# Side-chain replacements in a minibinder against an Edaphobacter modestus phosphatase

The target was a protein-tyrosine-phosphatase from Edaphobacter modestus.

Target sequence: MLFVCEHGNVKSLMAASYFNQLAQELRLPFRAVSRGIAPDSTTVPPAIIQGLRADGFDVSSFHPSAVTSSDVSASQRVITIGTVLPVDAQLASAQPKIEQWNDVPPASVGYGATRDSLKRHIKELVEQLDKR

Starting binder: SNEEFKKYAEGLSKEEVFKIKAELNKELFELYKQLIKALKEGSSKKVIDRIKRKAKIARDRIKIVHPMVE

Co-folded model of the target and the binder:
């Protein structure tokens, strides 16, 4: 699973964290990574570290990476959160597996609103994967 | 124009601009799918250039509204 947002250190990191927790709890054979279209920082913002820590995640040492064509081709599913893959990265998909989440509020509106939106999407996604 | 679109968006609420960005993201994704298909099918340069021009307009508008909603 590949989660991609603009910078790779907020929404996609939150999504990957909550996905990996739920997938592990349900013993599903899926694990997620977080990437950015254009990472502009090497660290996670403090509010995001604090919010994820309250839910049992430690992301204080996370460093975002730019999404590559290899990331896309190696992933069974690609989820874009408030962004669009560059056309060359989209070409790297051997199968149509790209889904857009365009309704996730930015974390600047409030951590909780972003978290709740992502958790709702992740529950639906995991339910689809569990039916396979 | 990009300046006219920017002025229009600056007059809207954050919620309205967020919805516009969501629609632009969907549009650009679909245009990239159309571009990929046209390239694979060997479509004419006119068809490919038209899709590229539409995609550039959508991409520029996303870039304009992105900082407004962060």
């Amino acid at each position: 699973m590949l989660f991609v947002c603009e910078h790779g250190n907020v929404k996609s990191l939150m999504a990957a964290s909550y996905f990996n927790q739920l997938a592990q709890e349900l013993r599903l054979p899926f694990r997620a990574v977080s990437r950015g279209i254009a990472p502009d920082s090497t660290t996670v913002p403090p509010a995001i570290i604090q919010g994820l820590r309250a839910d049992g995640f430690d992301v204080s040492s996370f460093h975002p990476s730019a999404v590559t064509s290899s990331d896309v081709s190696a992933s069974q599913r690609v989820i874009t959160i408030g962004t669009v893959l560059p056309v060359d990265a989209q070409l790297a998909s051997a199968q149509p597996k790209i889904e857009q989440w365009n309704d996730v509020p930015p974390a600047s509106v409030g951590y909780g609103a972003t978290r709740d939106s992502l958790k709702r999407h992740i529950k639906e996604l995991v339910e689809q994967l569990d039916k396979r | 124009s990009n300046e006219e679109f920017k002025k229009y968006a600056e007059g809207l609420s954050k919620e309205e601009v967020f919805k516009i960005k969501a629609e632009l993201n969907k549009e650009l994704f679909e245009l990239y799918k159309q571009l990929i298909k046209a390239l694979k099918e060997g479509s004419s340069k006119k068809v490919i250039d038209r899709i590229k021009r539409k995609a550039k307009i959508a991409r520029d508008r996303i870039k304009i509204v992105h900082p407004m909603v962060e």

All structures and outcomes were computed rather than measured, with the effect of each change inferred from how a model rated the predicted interface.

## Phe18→Val/Leu28→Phe/Tyr32→Asn

This candidate scored far below the starting design. All three replacements lay in the binder's second helix. Val18 lost the packing of Phe18 against target Asp103 and Pro106, while Phe28 still met target Val84. Asn32 hydrogen-bonded to the target's Gln90 and Leu85 backbone but gave up Val84 and Pro86, suggesting that polar bonds did not repay the lost aromatic packing.

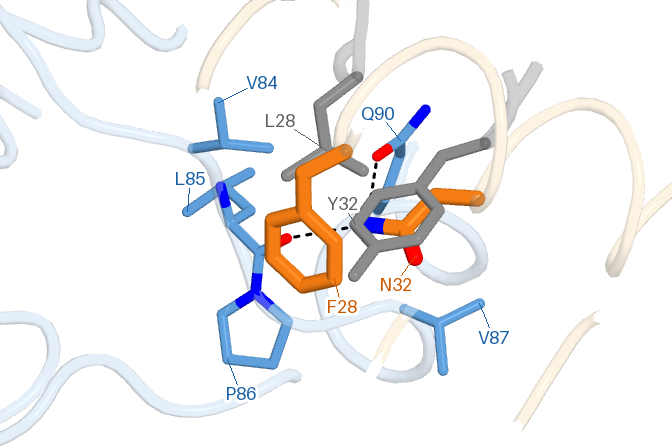
Tyr32→Asn and Leu28→Phe near target Val84 to Val87 and Gln90, with old side chains in gray, new ones in orange and target residues in blue. Only one of the repeated predictions is pictured each time, with dashes for its possible hydrogen bonds; the text follows the consensus of the predictions, so the two can differ.

## Lys26→Arg/Tyr32→Arg/Glu70→Ile

These replacements were expected to hurt severely. Binder positions 26 and 70, the latter in the terminal loop, only grazed the target before and after. Arg32 bonded to the backbone of target Leu85 and kept Val87, but left Val84 and Pro86. A flexible, charged chain probably covered this nonpolar patch less well than a ring.

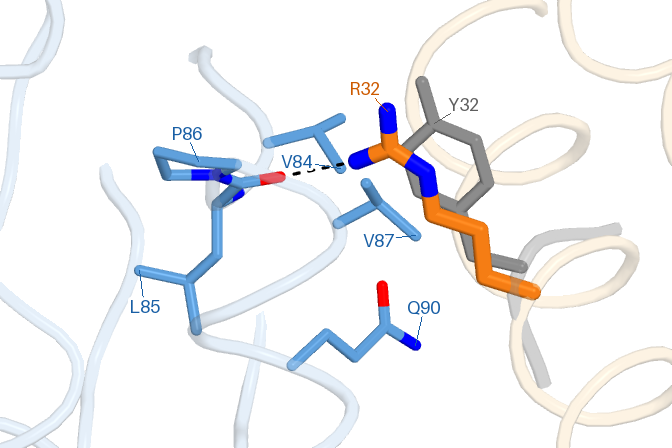
Tyr32→Arg beside target Val84 to Val87 and Gln90.

## Leu28→Phe/Tyr32→Phe/Glu70→Gln

The candidate fell far below the starting design. Binder Leu28 and Tyr32 had both rested on target Val84, and a bulkier residue at 28 may have crowded that site. The model could not place the binder reliably, however, so no new contacts were available to test this idea.

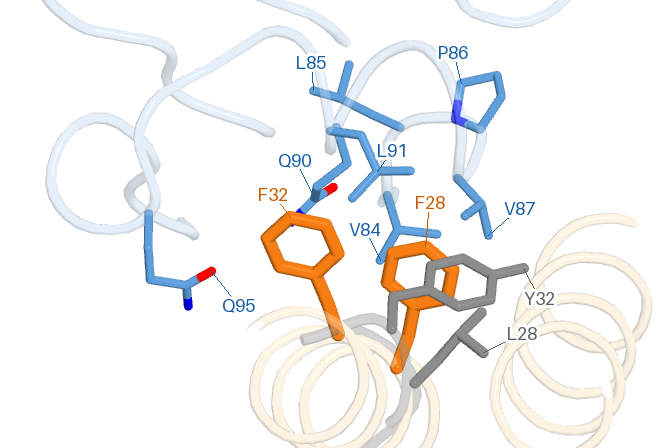
Tyr32→Phe and Leu28→Phe with target Val84 to Val87, Gln90, Leu91 and Gln95.

## Lys26→Arg/Leu28→Lys/Lys33→Val/Val69→Thr

A large loss was predicted for this set, again without a dependable binding arrangement. Binder positions 26, 33 and 69, the last in the third helix, had been peripheral. Putting a charge in place of Leu28, against nonpolar target Val84, was a plausible but unisolated cause.

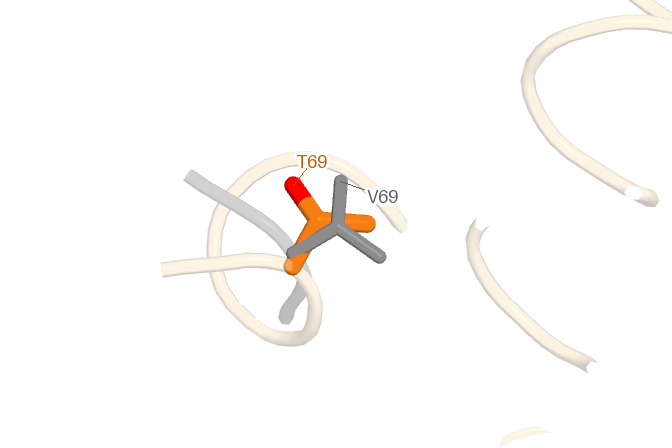
Val69→Thr with the variant laid onto the earlier design's pose, where no target residue is close enough to be drawn.

## Phe18→Gln/Phe29→Asn/Glu70→Asp

Together these changes scored far below the starting design. Binder Gln18 only brushed the target loop on which Phe18 had packed. Phe29 had spanned target Gln90, Ile98 and Gln100, whereas the smaller Asn29 bonded to Gln90 and kept Gln100 but missed Ile98. Asp70 remained marginal, so the removal of two rings seemed the likelier explanation.

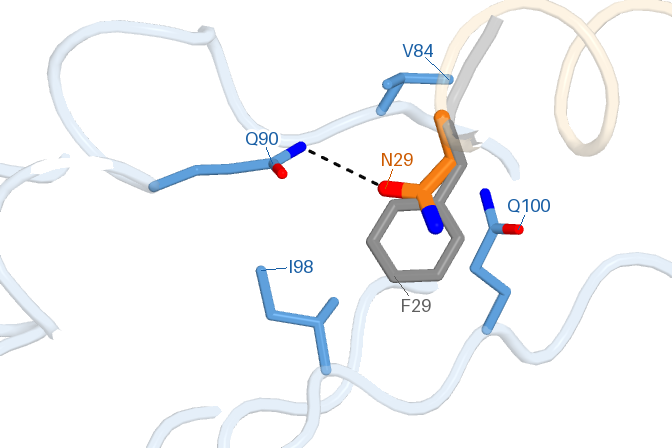
Phe29→Asn among target Val84, Gln90, Ile98 and Gln100.

## Phe29→Tyr/Tyr32→Phe/Ile36→Glu

This candidate scored about level with the starting design, which was retained. Binder Tyr29 preserved the contacts of Phe29, and Phe32 packed on target Val84, Val87 and Gln90. Glu36 kept only Leu91 of the three target helix residues that Ile36 had touched, while binder Arg59 gained contacts at Val84 and Leu85. Exchanging similar rings appeared tolerable, although gains and losses may have cancelled.

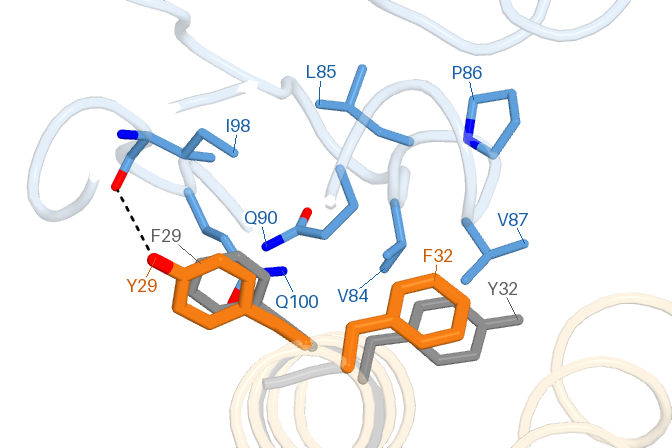
Tyr32→Phe and Phe29→Tyr with target Val84 to Val87, Gln90, Ile98 and Gln100.

## Lys14→Trp/Ala22→Gly/Phe29→His/Lys33→Arg

The four replacements were expected to help, and the candidate became the best design so far. Binder Lys14 had made no lasting contact, but Trp14 packed on target Pro106 and Val109. His29 still lay against target Ile98 and Gln100 and added a hydrogen bond to Gln90. Gly22 eased away from target Asn102, Arg33 stayed peripheral, and the backbone of binder Glu70 bonded to target Ser108. The added nonpolar contact and the polar ring both plausibly contributed, though neither was tested alone.

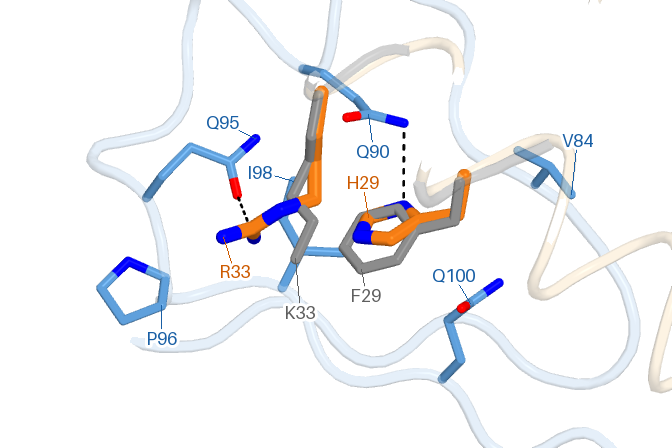
Phe29→His and Lys33→Arg near target Gln90, Ile98 and Gln100.

## Gly22→Asp/Leu28→Val/Glu70→Asp

This combination scored far below the best design so far. Binder Asp22 formed a hydrogen bond to target Asn102 while binder Asn25 lost its own, as though the two competed. The shorter Val28 still touched target Val84, but Asp70 lacked the backbone bond to target Ser108.

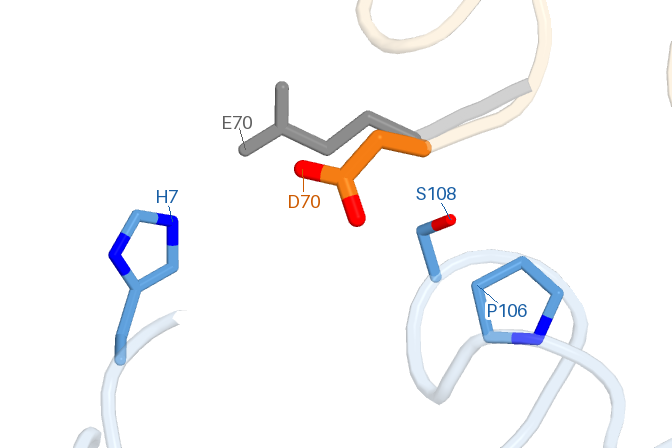
Glu70→Asp near target His7, Pro106 and Ser108.

## Asn25→Trp/His29→Ser/Arg33→Ile

These changes were expected to hurt. Binder Asn25 had linked the target's Gly82 backbone, Gln100 and Asn102 through hydrogen bonds. Trp25 kept the Gly82 bond and packed on Gly82 to Val84, but lost the other links. Ser29 was apparently too short to replace the contacts of His29, and Ile33 remained at the edge.

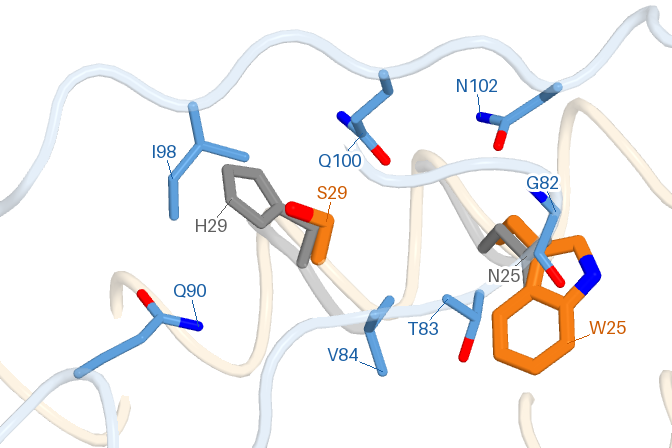
Asn25→Trp and His29→Ser with target Gly82 to Val84, Gln90, Ile98, Gln100 and Asn102.

## Lys26→Ala/Leu35→Ile/Glu70→Ser

The candidate scored above the best design so far and replaced it. Binder Ile35, in the second helix, packed on target Val87, which Leu35 had only skimmed. Ala26 stayed marginal, and Ser70 lacked the backbone bond to target Ser108 in this model. A closer nonpolar fit at Val87 was the most visible gain, but its share could not be separated.

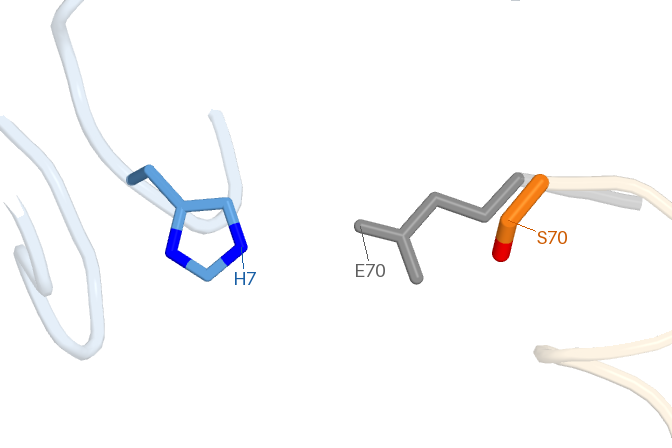
Glu70→Ser near target His7.

## Asn25→Phe/Ala26→Leu/Tyr32→Leu

A steep drop was predicted for this candidate. Binder Phe25 packed on target Gly82 to Val84 and Asn102, but its ring could not reproduce the asparagine's hydrogen bonds. Leu32 retained only Val84 of the target stretch from Val84 to Val87. Leu26 reached target Gln100, while binder His29 shifted off Gln90 and Ile98, suggesting a broadly disturbed fit.

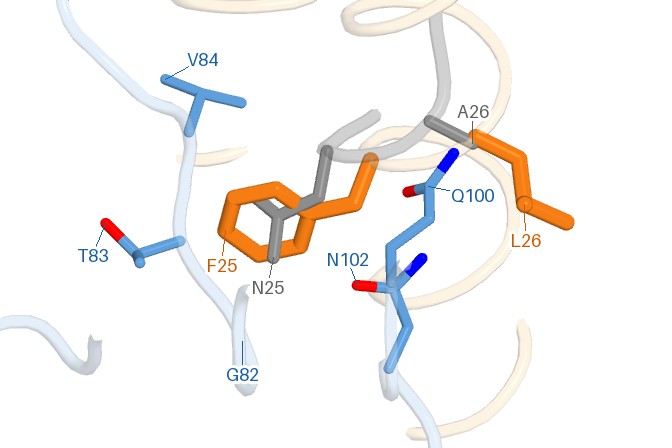
Asn25→Phe and Ala26→Leu beside target Gly82 to Val84, Gln100 and Asn102.

## Asn25→Leu/Arg33→Trp/Val69→Ala

This set scored below the best design so far. Binder Leu25, close to asparagine in size, packed in the same site and bonded to target Gln100 through its backbone, yet lost the bonds to Gly82 and Asn102. Trp33 added packing on target Gln90, and Ala69 stayed peripheral. The result suggested that position 25 needed polar groups as well as shape.

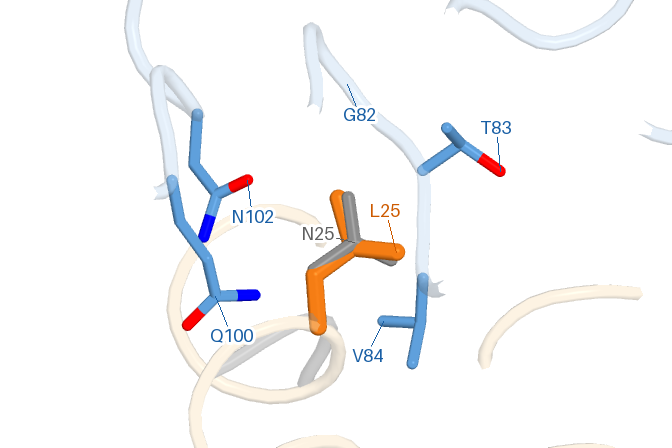
Asn25→Leu among target Gly82 to Val84, Gln100 and Asn102.

## Lys21→Arg/Tyr32→His/Ile36→Thr

The replacements were expected to hurt. Binder Arg21, in the second helix, came close to target Lys11 and may have been repelled by its positive charge. His32 bonded to the target's Leu85 backbone and kept Pro86 and Val87, but lost Val84. Thr36 held only target Leu91, and binder His29 lost its bond to Gln90.

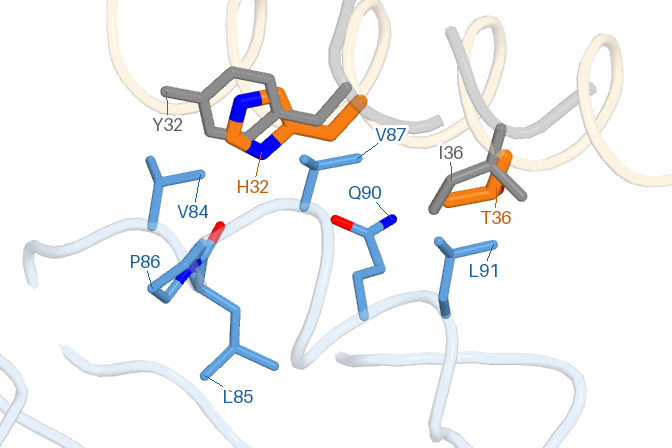
Tyr32→His and Ile36→Thr with target Val84 to Val87, Gln90 and Leu91.

## Phe18→Met/Gly22→Asn/Ala26→Leu/Lys40→Glu

This candidate ranked far below the best design so far. Binder Met18 touched target Pro106 instead of Asp103 and Pro105. Gly22 had formed a backbone hydrogen bond to target Asn102 in the parent design, whereas Asn22 only packed there. Leu26 and Glu40 made little or no contact. Binder His29 also lost target Gln90 and Ile98, so the changes may have displaced the helix.

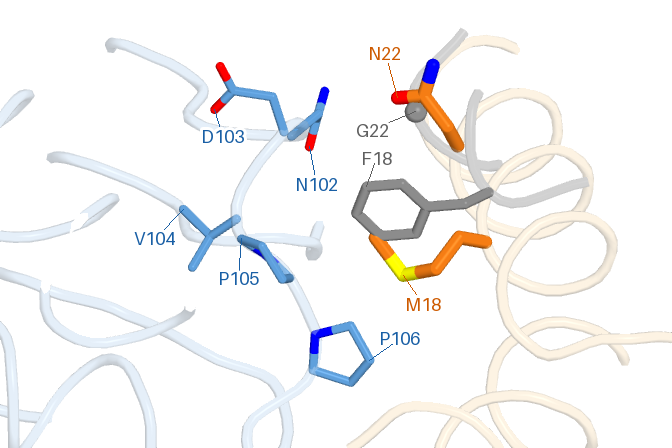
Phe18→Met and Gly22→Asn along target Asn102 to Pro106.

## Phe18→Tyr/Leu28→Asp/Arg33→Ile/Ser70→Arg

These four changes were expected to hurt considerably. Binder Tyr18 bonded to the backbone of target Val104 and moved its packing to Pro106. Asp28 placed a charge against target Val84, and binder Tyr32 lost Val84 and Pro86. Ile33 reached target Gln95, while Arg70 remained marginal. Disruption of the nonpolar patch probably outweighed the new contacts.

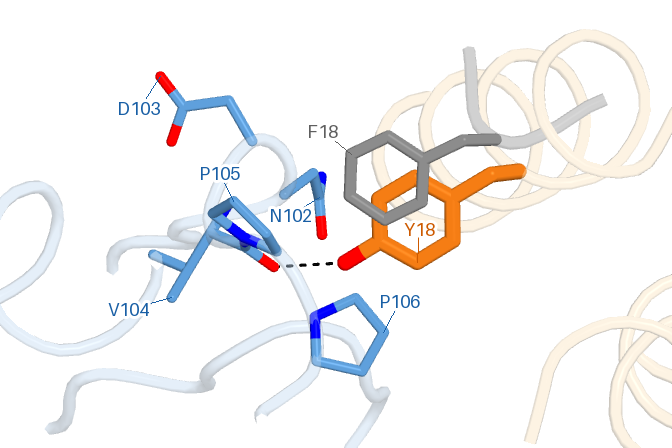
Phe18→Tyr beside target Asn102 to Pro106.

## Trp14→Phe/Leu28→Gln/His29→Glu/Val69→Tyr

The resulting design scored far below the best design so far. Binder Phe14 kept target Pro106 and Val109, and Tyr69 gained contacts at Val104 and Pro106. However, Glu29 lost target Gln90 and Ile98, and Gln28 set a polar group against Val84. These two central changes seemed the likelier liabilities.

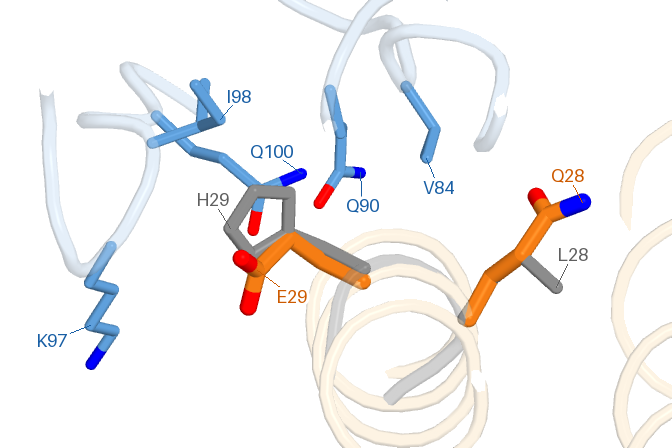
His29→Glu and Leu28→Gln near target Val84, Gln90, Lys97, Ile98 and Gln100.

## Ala26→Lys/Ile36→Val/Arg59→Glu

This candidate was expected to help and was carried forward as the best design so far. Binder Val36 kept target Gln90 and Leu91 while releasing Val87, and binder Lys40 came to pack on Leu91. The restored Lys26 remained peripheral, and position 59, in the third helix, had no stable contact before or after. These small shifts did not clearly explain the gain.

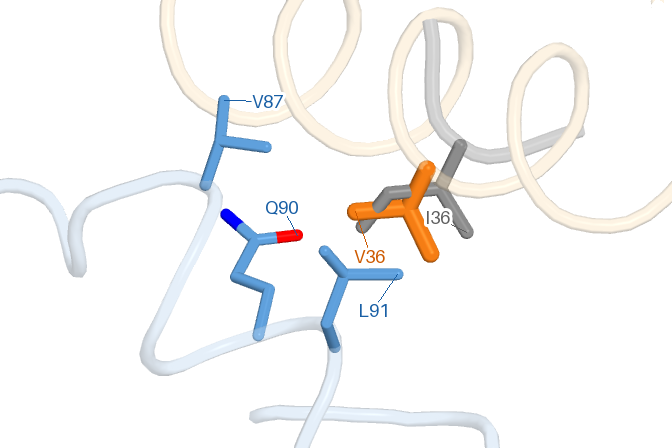
Ile36→Val against target Val87, Gln90 and Leu91.

## Asn25→Tyr/His29→Thr/Leu39→Ile

Scoring placed this set below the best design so far. Binder Tyr25 packed on target Gly82 to Val84 but made none of the hydrogen bonds of Asn25. Thr29 bonded to target Gln100 while losing Gln90 and Ile98. Ile39, further along the second helix, gained packing on target Leu91, apparently too little to compensate.

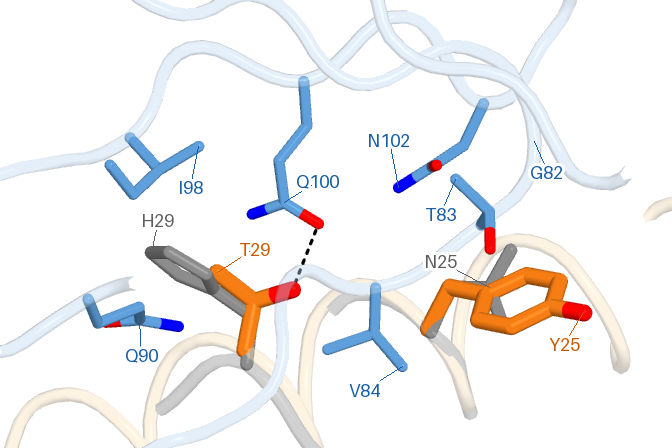
Asn25→Tyr and His29→Thr with target Gly82 to Val84, Gln90, Ile98, Gln100 and Asn102.

## Phe18→Tyr/Tyr32→Ser/Leu39→Arg

The three replacements were expected to hurt greatly. Binder Tyr18 again bonded to the target's Val104 backbone in place of packing on Asp103 and Pro105, and Arg39 formed a salt bridge with target Asp88. Ser32 left the Val84 to Val87 stretch largely uncovered, and binder His29 lost its Gln90 bond. New polar contacts once more seemed a poor exchange for ring packing.

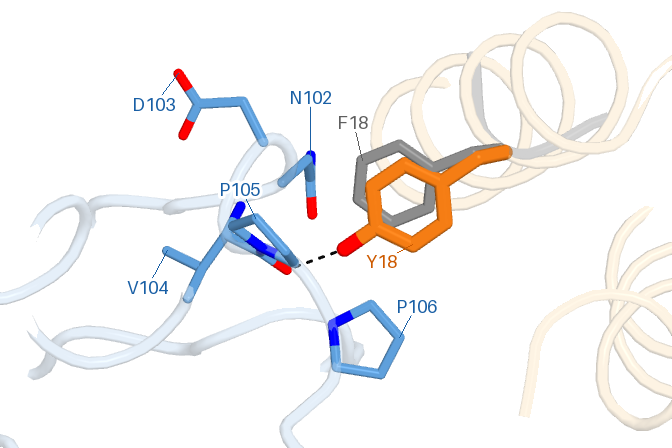
Phe18→Tyr next to target Asn102 to Pro106.

## The final design and what the predictions favored

The best design overall came from the Ala26→Lys/Ile36→Val/Arg59→Glu candidate. It scored far above the start and had a confidently predicted interface. Its net replacements were Lys14→Trp/Ala22→Gly/Phe29→His/Lys33→Arg/Leu35→Ile/Ile36→Val/Arg59→Glu/Glu70→Ser.

Final binder: SNEEFKKYAEGLSWEEVFKIKGELNKELHELYRQIVKALKEGSSKKVIDRIKRKAKIAEDRIKIVHPMVS

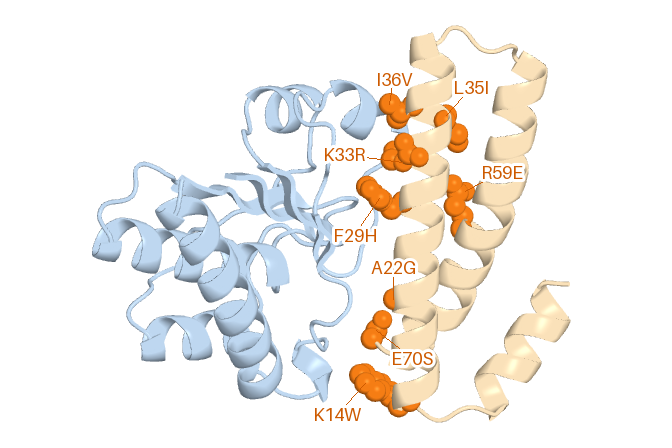
The whole final complex, with the target in pale blue, the binder in pale orange and side chains that differ from the start as orange spheres.

Because replacements always came in groups, the preferences at single positions remained inferences. The binder's second helix carried nearly all of the interface. At one end, the predictions favored aromatic residues against the target's proline-containing loop, with Trp14 on Pro106 and Val109 and Phe18 on Asp103 and Pro105. Every candidate that replaced Phe18, even with tyrosine, scored far lower.

In the middle, they favored a small residue at binder position 22 beside target Asn102, and Asn25 for its hydrogen bonds to target Gly82, Gln100 and Asn102. Position 29 was best served by a ring spanning target Gln90, Ile98 and Gln100, with histidine adding a hydrogen bond.

Over target Val84 to Val87, the predictions favored binder Leu28 and a large ring at 32, either tyrosine or, in one neutral candidate, phenylalanine. Branched nonpolar Ile35 and Val36, with Lys40 beyond them, covered the target helix at Val87, Gln90 and Leu91.

The changes to avoid were aspartate or asparagine at binder position 22, leucine or aromatic residues at 25, any of the tested substitutes for Leu28, and side chains without a ring at 29 or 32. Candidates that gained a hydrogen bond or salt bridge while giving up established ring packing were repeatedly predicted to fare worse.